The target is a glutaredoxin domain-containing protein from Lachnospiraceae.

Target sequence: MNPAKPEVAEVFMNQELKLLTTFHCSKCKQVKKELMDAGISYVECPADEKSGIELVVKYRVMTAPALFIPESEESYRYITDFSEILKYIHENA

Starting nanobody, numbered sequentially along the chain: QVQLVESGGGLAQAGGSLRLSCAASGRISKNYVIAWFRQPPGKEREFVAAGHDSTPRPYYADSVKGRFTISRDNAKNTVYLQMNSLKPEDTAVYYCAAIMIDEEDDFVIRIYWGQGTQVTVSS

Predicted starting complex, target first:
């Protein structure tokens, strides 16, 4: 009787890397450059904007830069150690 | 080391208005933002609005954009949330939070929460 509406495929949220940043953060600038040079897609999440505030509150991350790596549909693991962030980038370049 | 006190909550009718205050005291760094969150009954705490001490562009959750306005009185160290066109779904405990960046310690981020103020909107 009613034509079935095409079901919207279950939209998995775009599971990109997220980078928590702050203003005046030289390490954040270095991580952004390394990500760009490696051709790795990411979403910048400044700690003074909605996206960064949500990460800080949800994960209780207390430092920037912090790299958030998708783990499941709505879950991230994160790296807050600067050298470990750079190591991750280089290993995934 | 930072204390936040919310006030201004209470009962409102749908379509009405309330103004919440968040008074901050104690040691405040140069790099901080004041944000409002809310926890509706039976739900998780959700973002409402944020303003930055050095930026003119506050941010709002889609559900409140156009109805709520965040503002600041630096002389009183107070941030306000003006809530207009209230709806029953705005019923929640409203929290202010200070998110501060400690530049001395490799940009450590610290969060200080207020006690919360109840807002109830009847239909």
């Amino acid at each position: 009787m009613n034509p079935a509406k095409p079901e919207v495929a279950e939209v998995f949220m775009n599971q990109e890397l997220k980078l928590l940043t702050t203003f005046h953060c030289s390490k954040c600038k270095q991580v952004k450059k390394e990500l760009m040079d490696a051709g790795i897609s990411y979403v910048e999440c400044p700690a003074d904007e909605k996206s960064g505030i949500e990460l800080v509150v949800k994960y209780r991350v207390m430092t920037a830069p912090a790299l958030f790596i998708p783990e499941s549909e709505e879950s991230y693991r994160y790296i807050t150690d600067f050298s470990e962030i750079l190591k991750y980038i280089h290993e995934n370049a | 080391q930072v204390q936040l006190v919310e006030s201004g909550g209470g009962l409102a009718q749908a379509g009405g208005s309330l103004r919440l205050s968040c008074a901050a005291s104690g040691r405040i760094s140069k790099n901080y933002v004041i944000a409002w969150f809310r926890q509706p009954p039976g739900k998780e705490r959700e973002f409402v609005a944020a303003g930055h001490d050095s930026t003119p562009r506050p941010y709002y959750a889609d559900s409140v954009k156009g109805r709520f306005t965040i503002s600041r009185d630096n002389a009183k160290n107070t941030v306000y949330l003006q809530m207009n066109s209230l709806k029953p779904e705005d019923t929640a405990v409203y929290y202010c939070a200070a998110i501060m960046i400690d530049e001395e310690d490799d940009f450590v981020i610290r969060i200080y929460w207020g006690q919360g103020t109840q807002v109830t909107v009847s239909s």

All structures and outcomes here are computed predictions, untested by experiment.

## Design 1: I109V

I109V, in the binder's CDR3, is predicted to be neutral. Valine gives up contact with target T63 but keeps the packing against target V56 and M62 and the backbone hydrogen bond to M62, which may explain the tolerance. The starting nanobody remains the baseline.

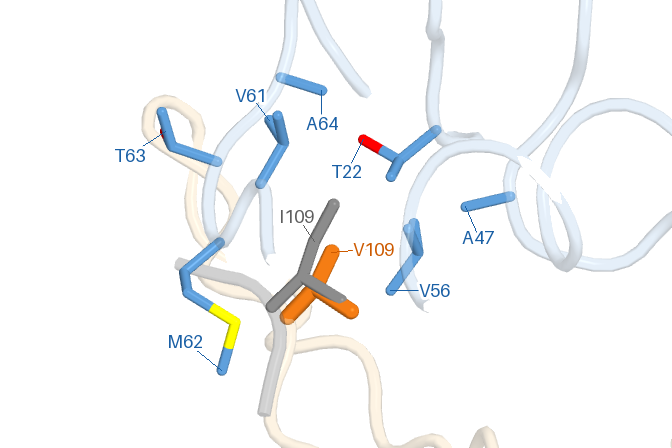
I109V near target V56, M62 and T63, with the old side chain gray, the new one orange and target residues blue. These views use one predicted model apiece and draw its polar contacts as dashes; the description keeps to bonds found in a majority of the models.

## Design 2: I101F, E103L, F107V

The CDR3 edits I101F, E103L and F107V are together predicted to strengthen binding. F101 retains target T22 and adds A47 and D48. L103 lies against target F23 and H24, where glutamate had no lasting partner. V107 leaves target H24, keeps C25, gains T22 and A64, and hydrogen-bonds through its backbone to T63. Broader nonpolar coverage probably helps, and all three edits enter the baseline.

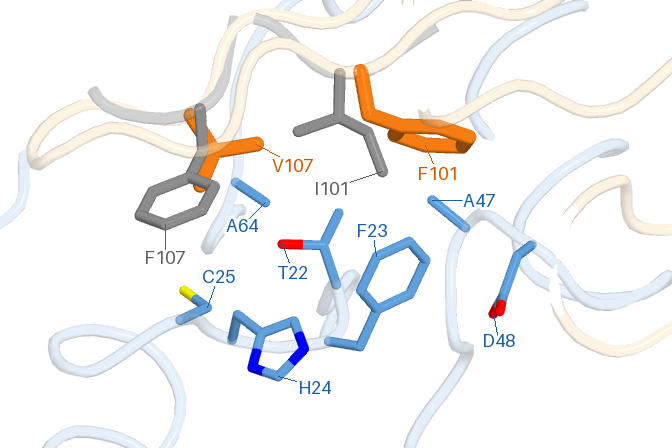
F107V and I101F with target T22, H24, C25, A47 and A64.

## Design 3: V33R, R57S

With V33R in CDR1 and R57S in CDR2, predicted affinity falls. R33 adds a salt bridge to target D48, which valine only touched, while binder position 57 has no steady contact in either form. The bridge may not repay the cost of partly burying a charge. The baseline stands.

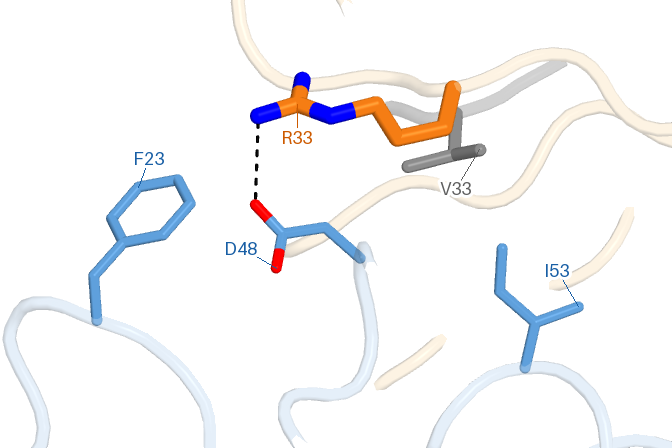
V33R beside target F23, D48 and I53.

## Design 4: Y59I, I109S

Y59I in CDR2, paired with I109S, is predicted to be deleterious and is dropped. In the baseline, Y59 rests on target E49 and K50, and I109 on target V56, M62 and T63. The variant cannot be placed reliably, so loss of this packing is only a plausible cause.

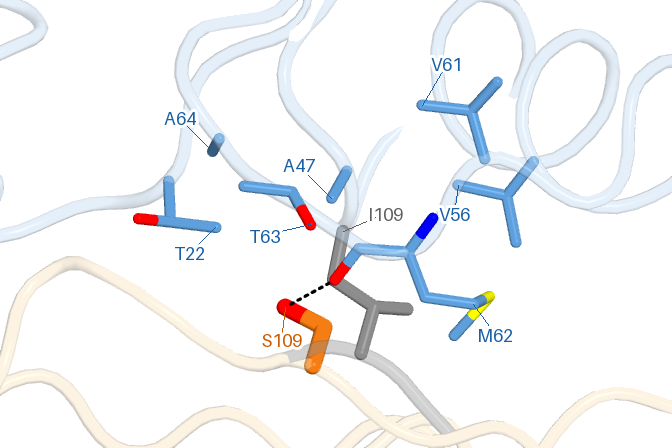
I109S with target V56, M62 and T63.

## Design 5: H52S, S54R

After the CDR2 edits H52S and S54R, the modelled interface improves. Binder position 52 surrenders its hydrogen bond to target D48, but the previously idle position 54 now forms a salt bridge with that aspartate and leans on target F23. Arginine seems suited to an acid beside an aromatic ring. Binder V33 and F101 also gain contact with target I53 and F23, respectively. Both edits are carried forward.

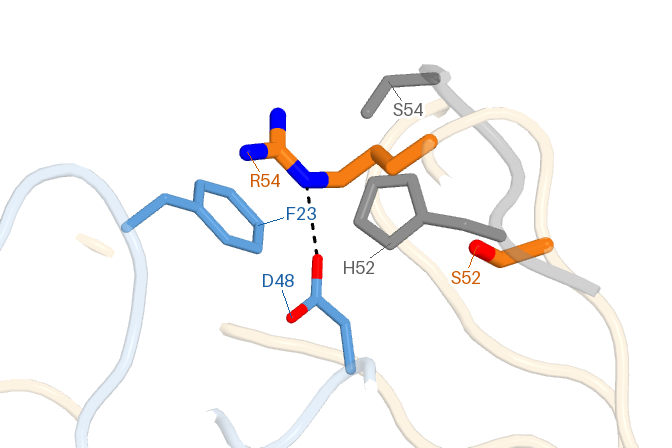
H52S and S54R next to target F23 and D48.

## Design 6: A50F, Y59S, I109F

A50F, Y59S and I109F are predicted to weaken binding greatly. F50 meets target E49 and I53, S59 loses target E49, and F109 reaches further, to target L20, T22 and A47. Despite other gains, binder L103 loses target F23, and binder V107 loses target C25 and A64. The added bulk may unseat CDR3. None of the edits is kept.

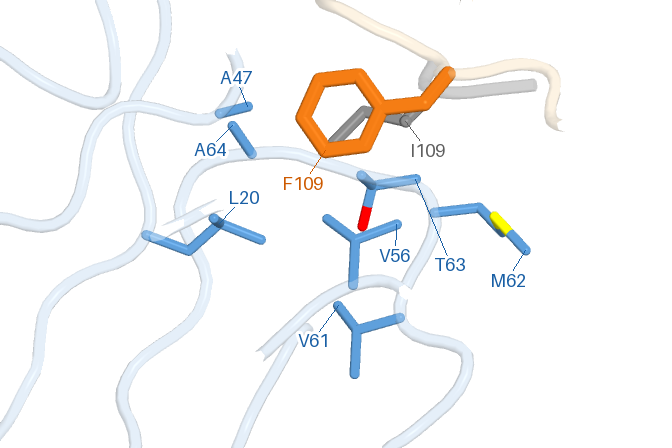
I109F among target L20, A47, V56 and M62.

## Design 7: I99L, I109G

The design with I99L and I109G is far inferior by the score and is discarded. L99 trades target I53 for M62. Glycine only grazes target M62, losing isoleucine's packing and backbone hydrogen bond, and the binder shifts on the target. A side chain at binder position 109 may help hold the backbones together.

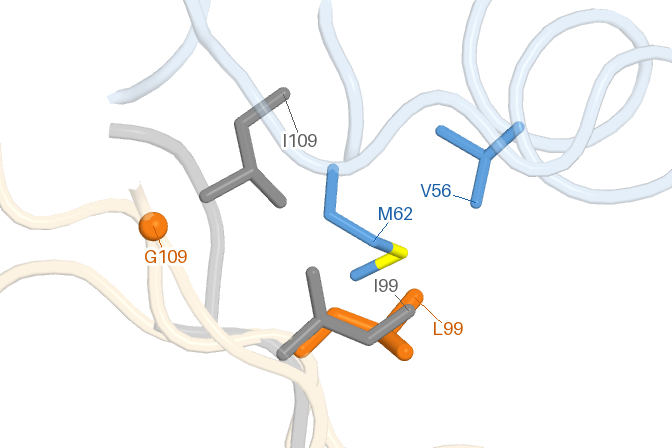
I109G and I99L near target V56 and M62, with the old binder superposed on the new pose.

## Design 8: L103V, I109V

When L103V accompanies I109V, predicted affinity falls steeply. V103 no longer reaches target F23 and H24, V109 loses target T63, and binder V107 leaves target A64. Since I109V alone is neutral in the starting nanobody, the shortening at 103 is the likelier cause, although the background differs. The baseline is unchanged.

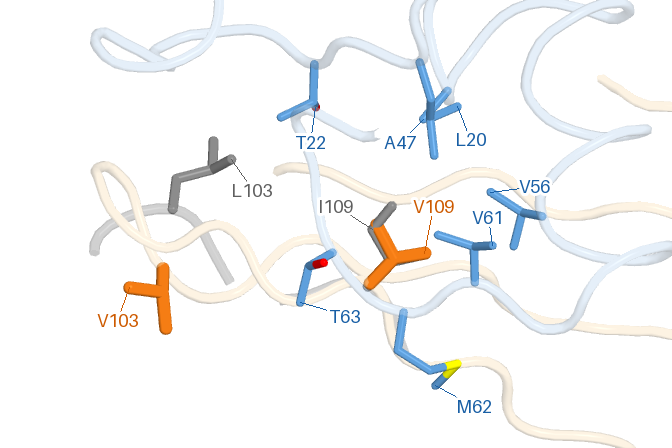
I109V and L103V, shown with target T22, V56, M62 and T63.

## Design 9: E104G

E104G, in CDR3, is predicted to be beneficial. Glutamate has no persistent contact, and glycine merely brushes target H24, C25 and S26. Binder D106 gains packing against target K27, while binder V107 loses its packing on target A64. Direct contacts explain little; glycine's backbone freedom may let the loop settle. G104 joins the baseline.

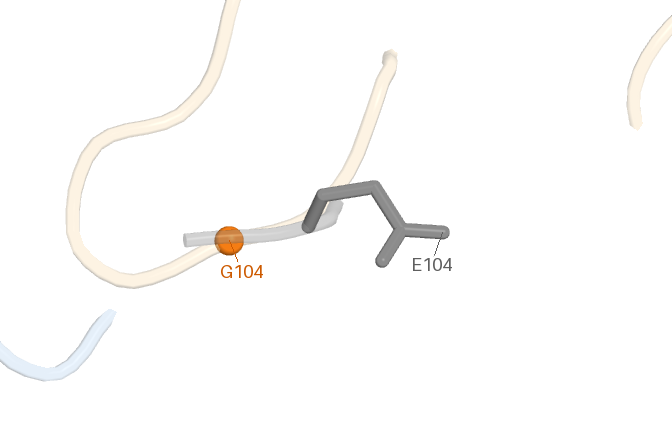
E104G, with no target residue near enough to be drawn.

## Design 10: I99L, I109V

With I99L and I109V, the modelled interface deteriorates markedly. L99 keeps target I53 and adds V56, whereas V109 loses target V56 and T63 and holds only M62. Both edits preserve hydrophobicity, suggesting that shape matters on this patch. Neither is retained.

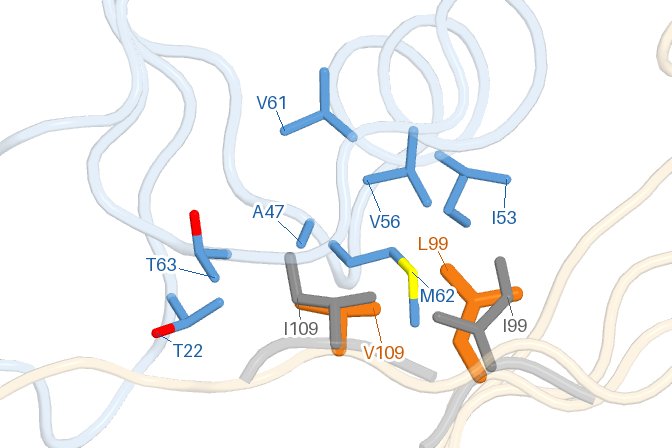
I109V and I99L against target I53, V56, M62 and T63.

## Design 11: R54Q, L103A

R54Q and L103A are predicted to be strongly deleterious. Q54 still touches target F23 but cannot form the salt bridge with target D48. A103 loses target F23 and scarcely reaches H24. Either loss could be responsible, and the baseline holds.

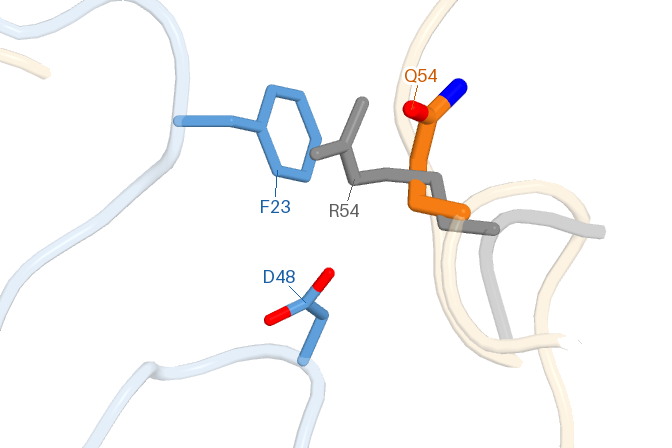
R54Q beside target F23 and D48.

## Design 12: R54H, I109V

Combining R54H with I109V is predicted to weaken binding sharply. Valine here preserves isoleucine's contacts, while histidine stays on target F23 but lacks the salt bridge to target D48. This points to the charge pair without isolating it. Both edits are set aside.

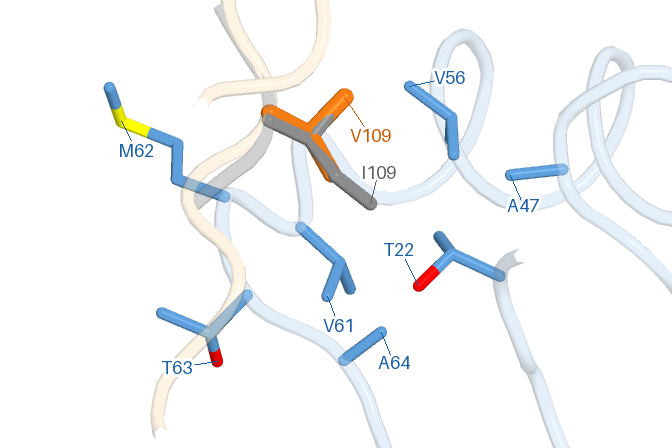
I109V facing target V56, M62 and T63.

## Design 13: R54N, G104Q, I109S

R54N, G104Q and I109S give a design that is much inferior by the score. No dependable pose emerges, so its contacts are unknown. The edits remove the charge that pairs with target D48, the flexible glycine and the hydrocarbon against target V56 and M62, any of which could matter. The baseline stays.

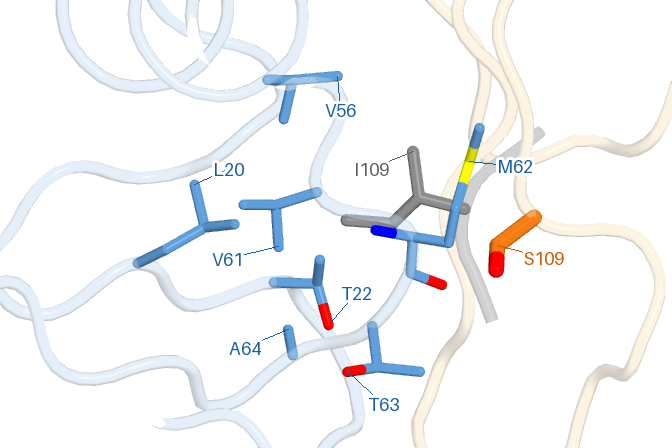
I109S near target V56, M62 and T63, with the variant superposed on the baseline's pose.

## Design 14: I109E, I111W

Under I109E and I111W, predicted affinity falls a long way. E109 hydrogen-bonds to the backbone of target T63 and A64 but loses V56 and the backbone bond to M62. W111 exchanges target V57 for M62. The binder moves, and its I99 leaves target I53. Charge and bulk probably fit this nonpolar patch poorly, and neither edit is adopted.

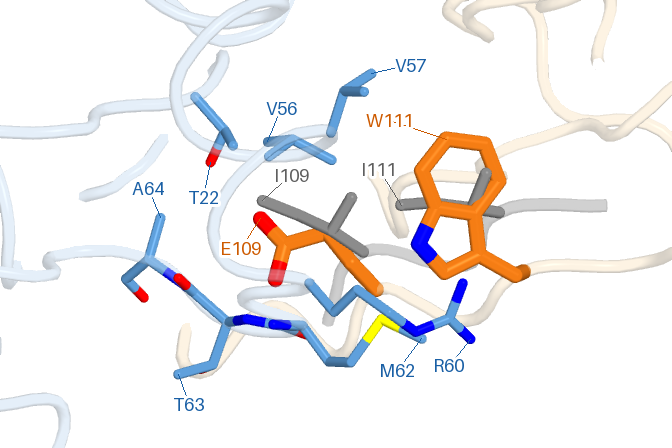
I109E and I111W with target V56, V57, M62, T63 and A64.

## Design 15: S52K, L103I

S52K with L103I is predicted to weaken binding, leaving the baseline as it is. Binder position 52 has no steady contact before or after, and I103 meets target F23 and H24 as leucine does. Binder V33 loses target I53, but the contacts otherwise offer no explanation.

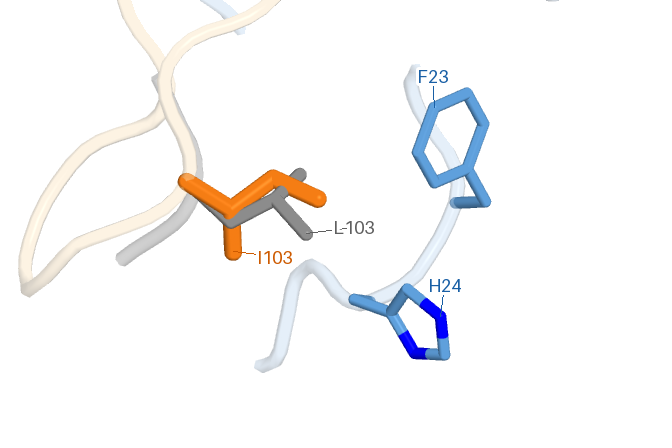
L103I beside target F23 and H24.

## Design 16: D105E, I111V

With the CDR3 edits D105E and I111V, predicted affinity rises. E105 abandons aspartate's hydrogen bonds to target S26 and K27, and V111 only skims target V56, where isoleucine lay on V56 and V57. Binder V107 regains packing on target A64 but loses a backbone hydrogen bond to it. These changes are mostly losses and do not account for the improvement. Both edits are kept.

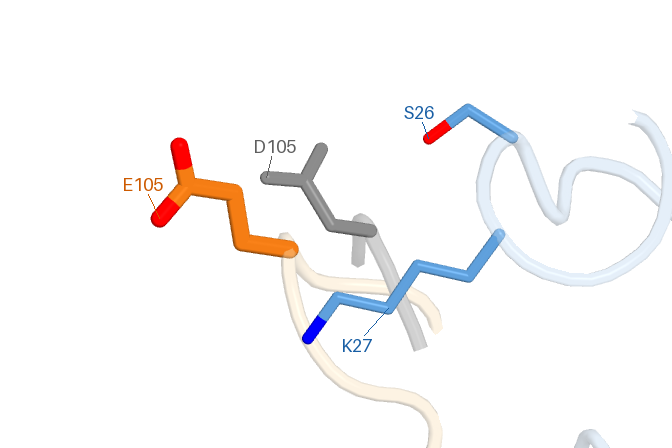
D105E near target S26 and K27.

## What the target asks of a binder

Design 16 is the best overall, far superior to the start by the score and with a confidently predicted interface. It carries H52S, S54R, I101F, E103L, E104G, D105E, F107V and I111V.

Its sequence: QVQLVESGGGLAQAGGSLRLSCAASGRISKNYVIAWFRQPPGKEREFVAAGSDRTPRPYYADSVKGRFTISRDNAKNTVYLQMNSLKPEDTAVYYCAAIMFDLGEDVVIRVYWGQGTQVTVSS

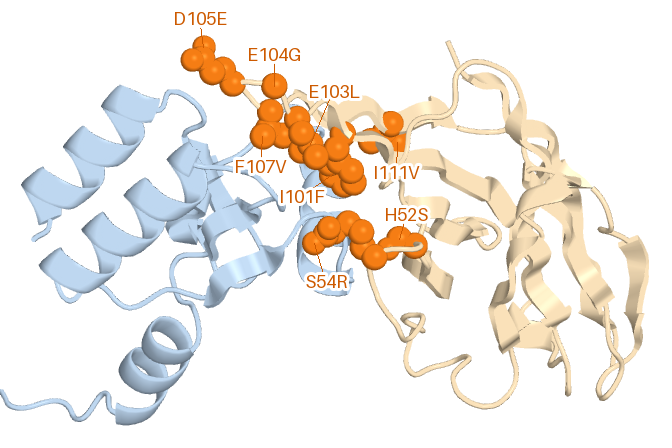
The whole final complex, target pale blue and binder pale orange, with side chains that differ from the start as orange spheres.

The predictions favor a closely fitted hydrophobic surface. Binder F37, F47 and W113 in the framework, with V33 and I99, cover the target helix around I53 and V57, and binder Y59 lies on target E49 and K50. Binder position 109 appears to need a branched aliphatic side chain, with its backbone bonded to target M62. Isoleucine is the safer choice, as valine is neutral alone but appears in several strongly deleterious combinations.

Along the target loop from T22 to C25, the favored binder set is an aromatic at 101, leucine at 103, glycine at 104 and valine at 107. Charges match local partners: binder R54 pairs with target D48, and binder D106 with target K27. Among the retained edits, only E104G has its benefit isolated.

The predictions disfavor designs that replace binder R54, shorten L103, swap I99 for leucine, or put glycine or a polar, charged or aromatic residue at 109, though each warning rests on combined edits. They appear to reward fit more than the mere addition of contacts.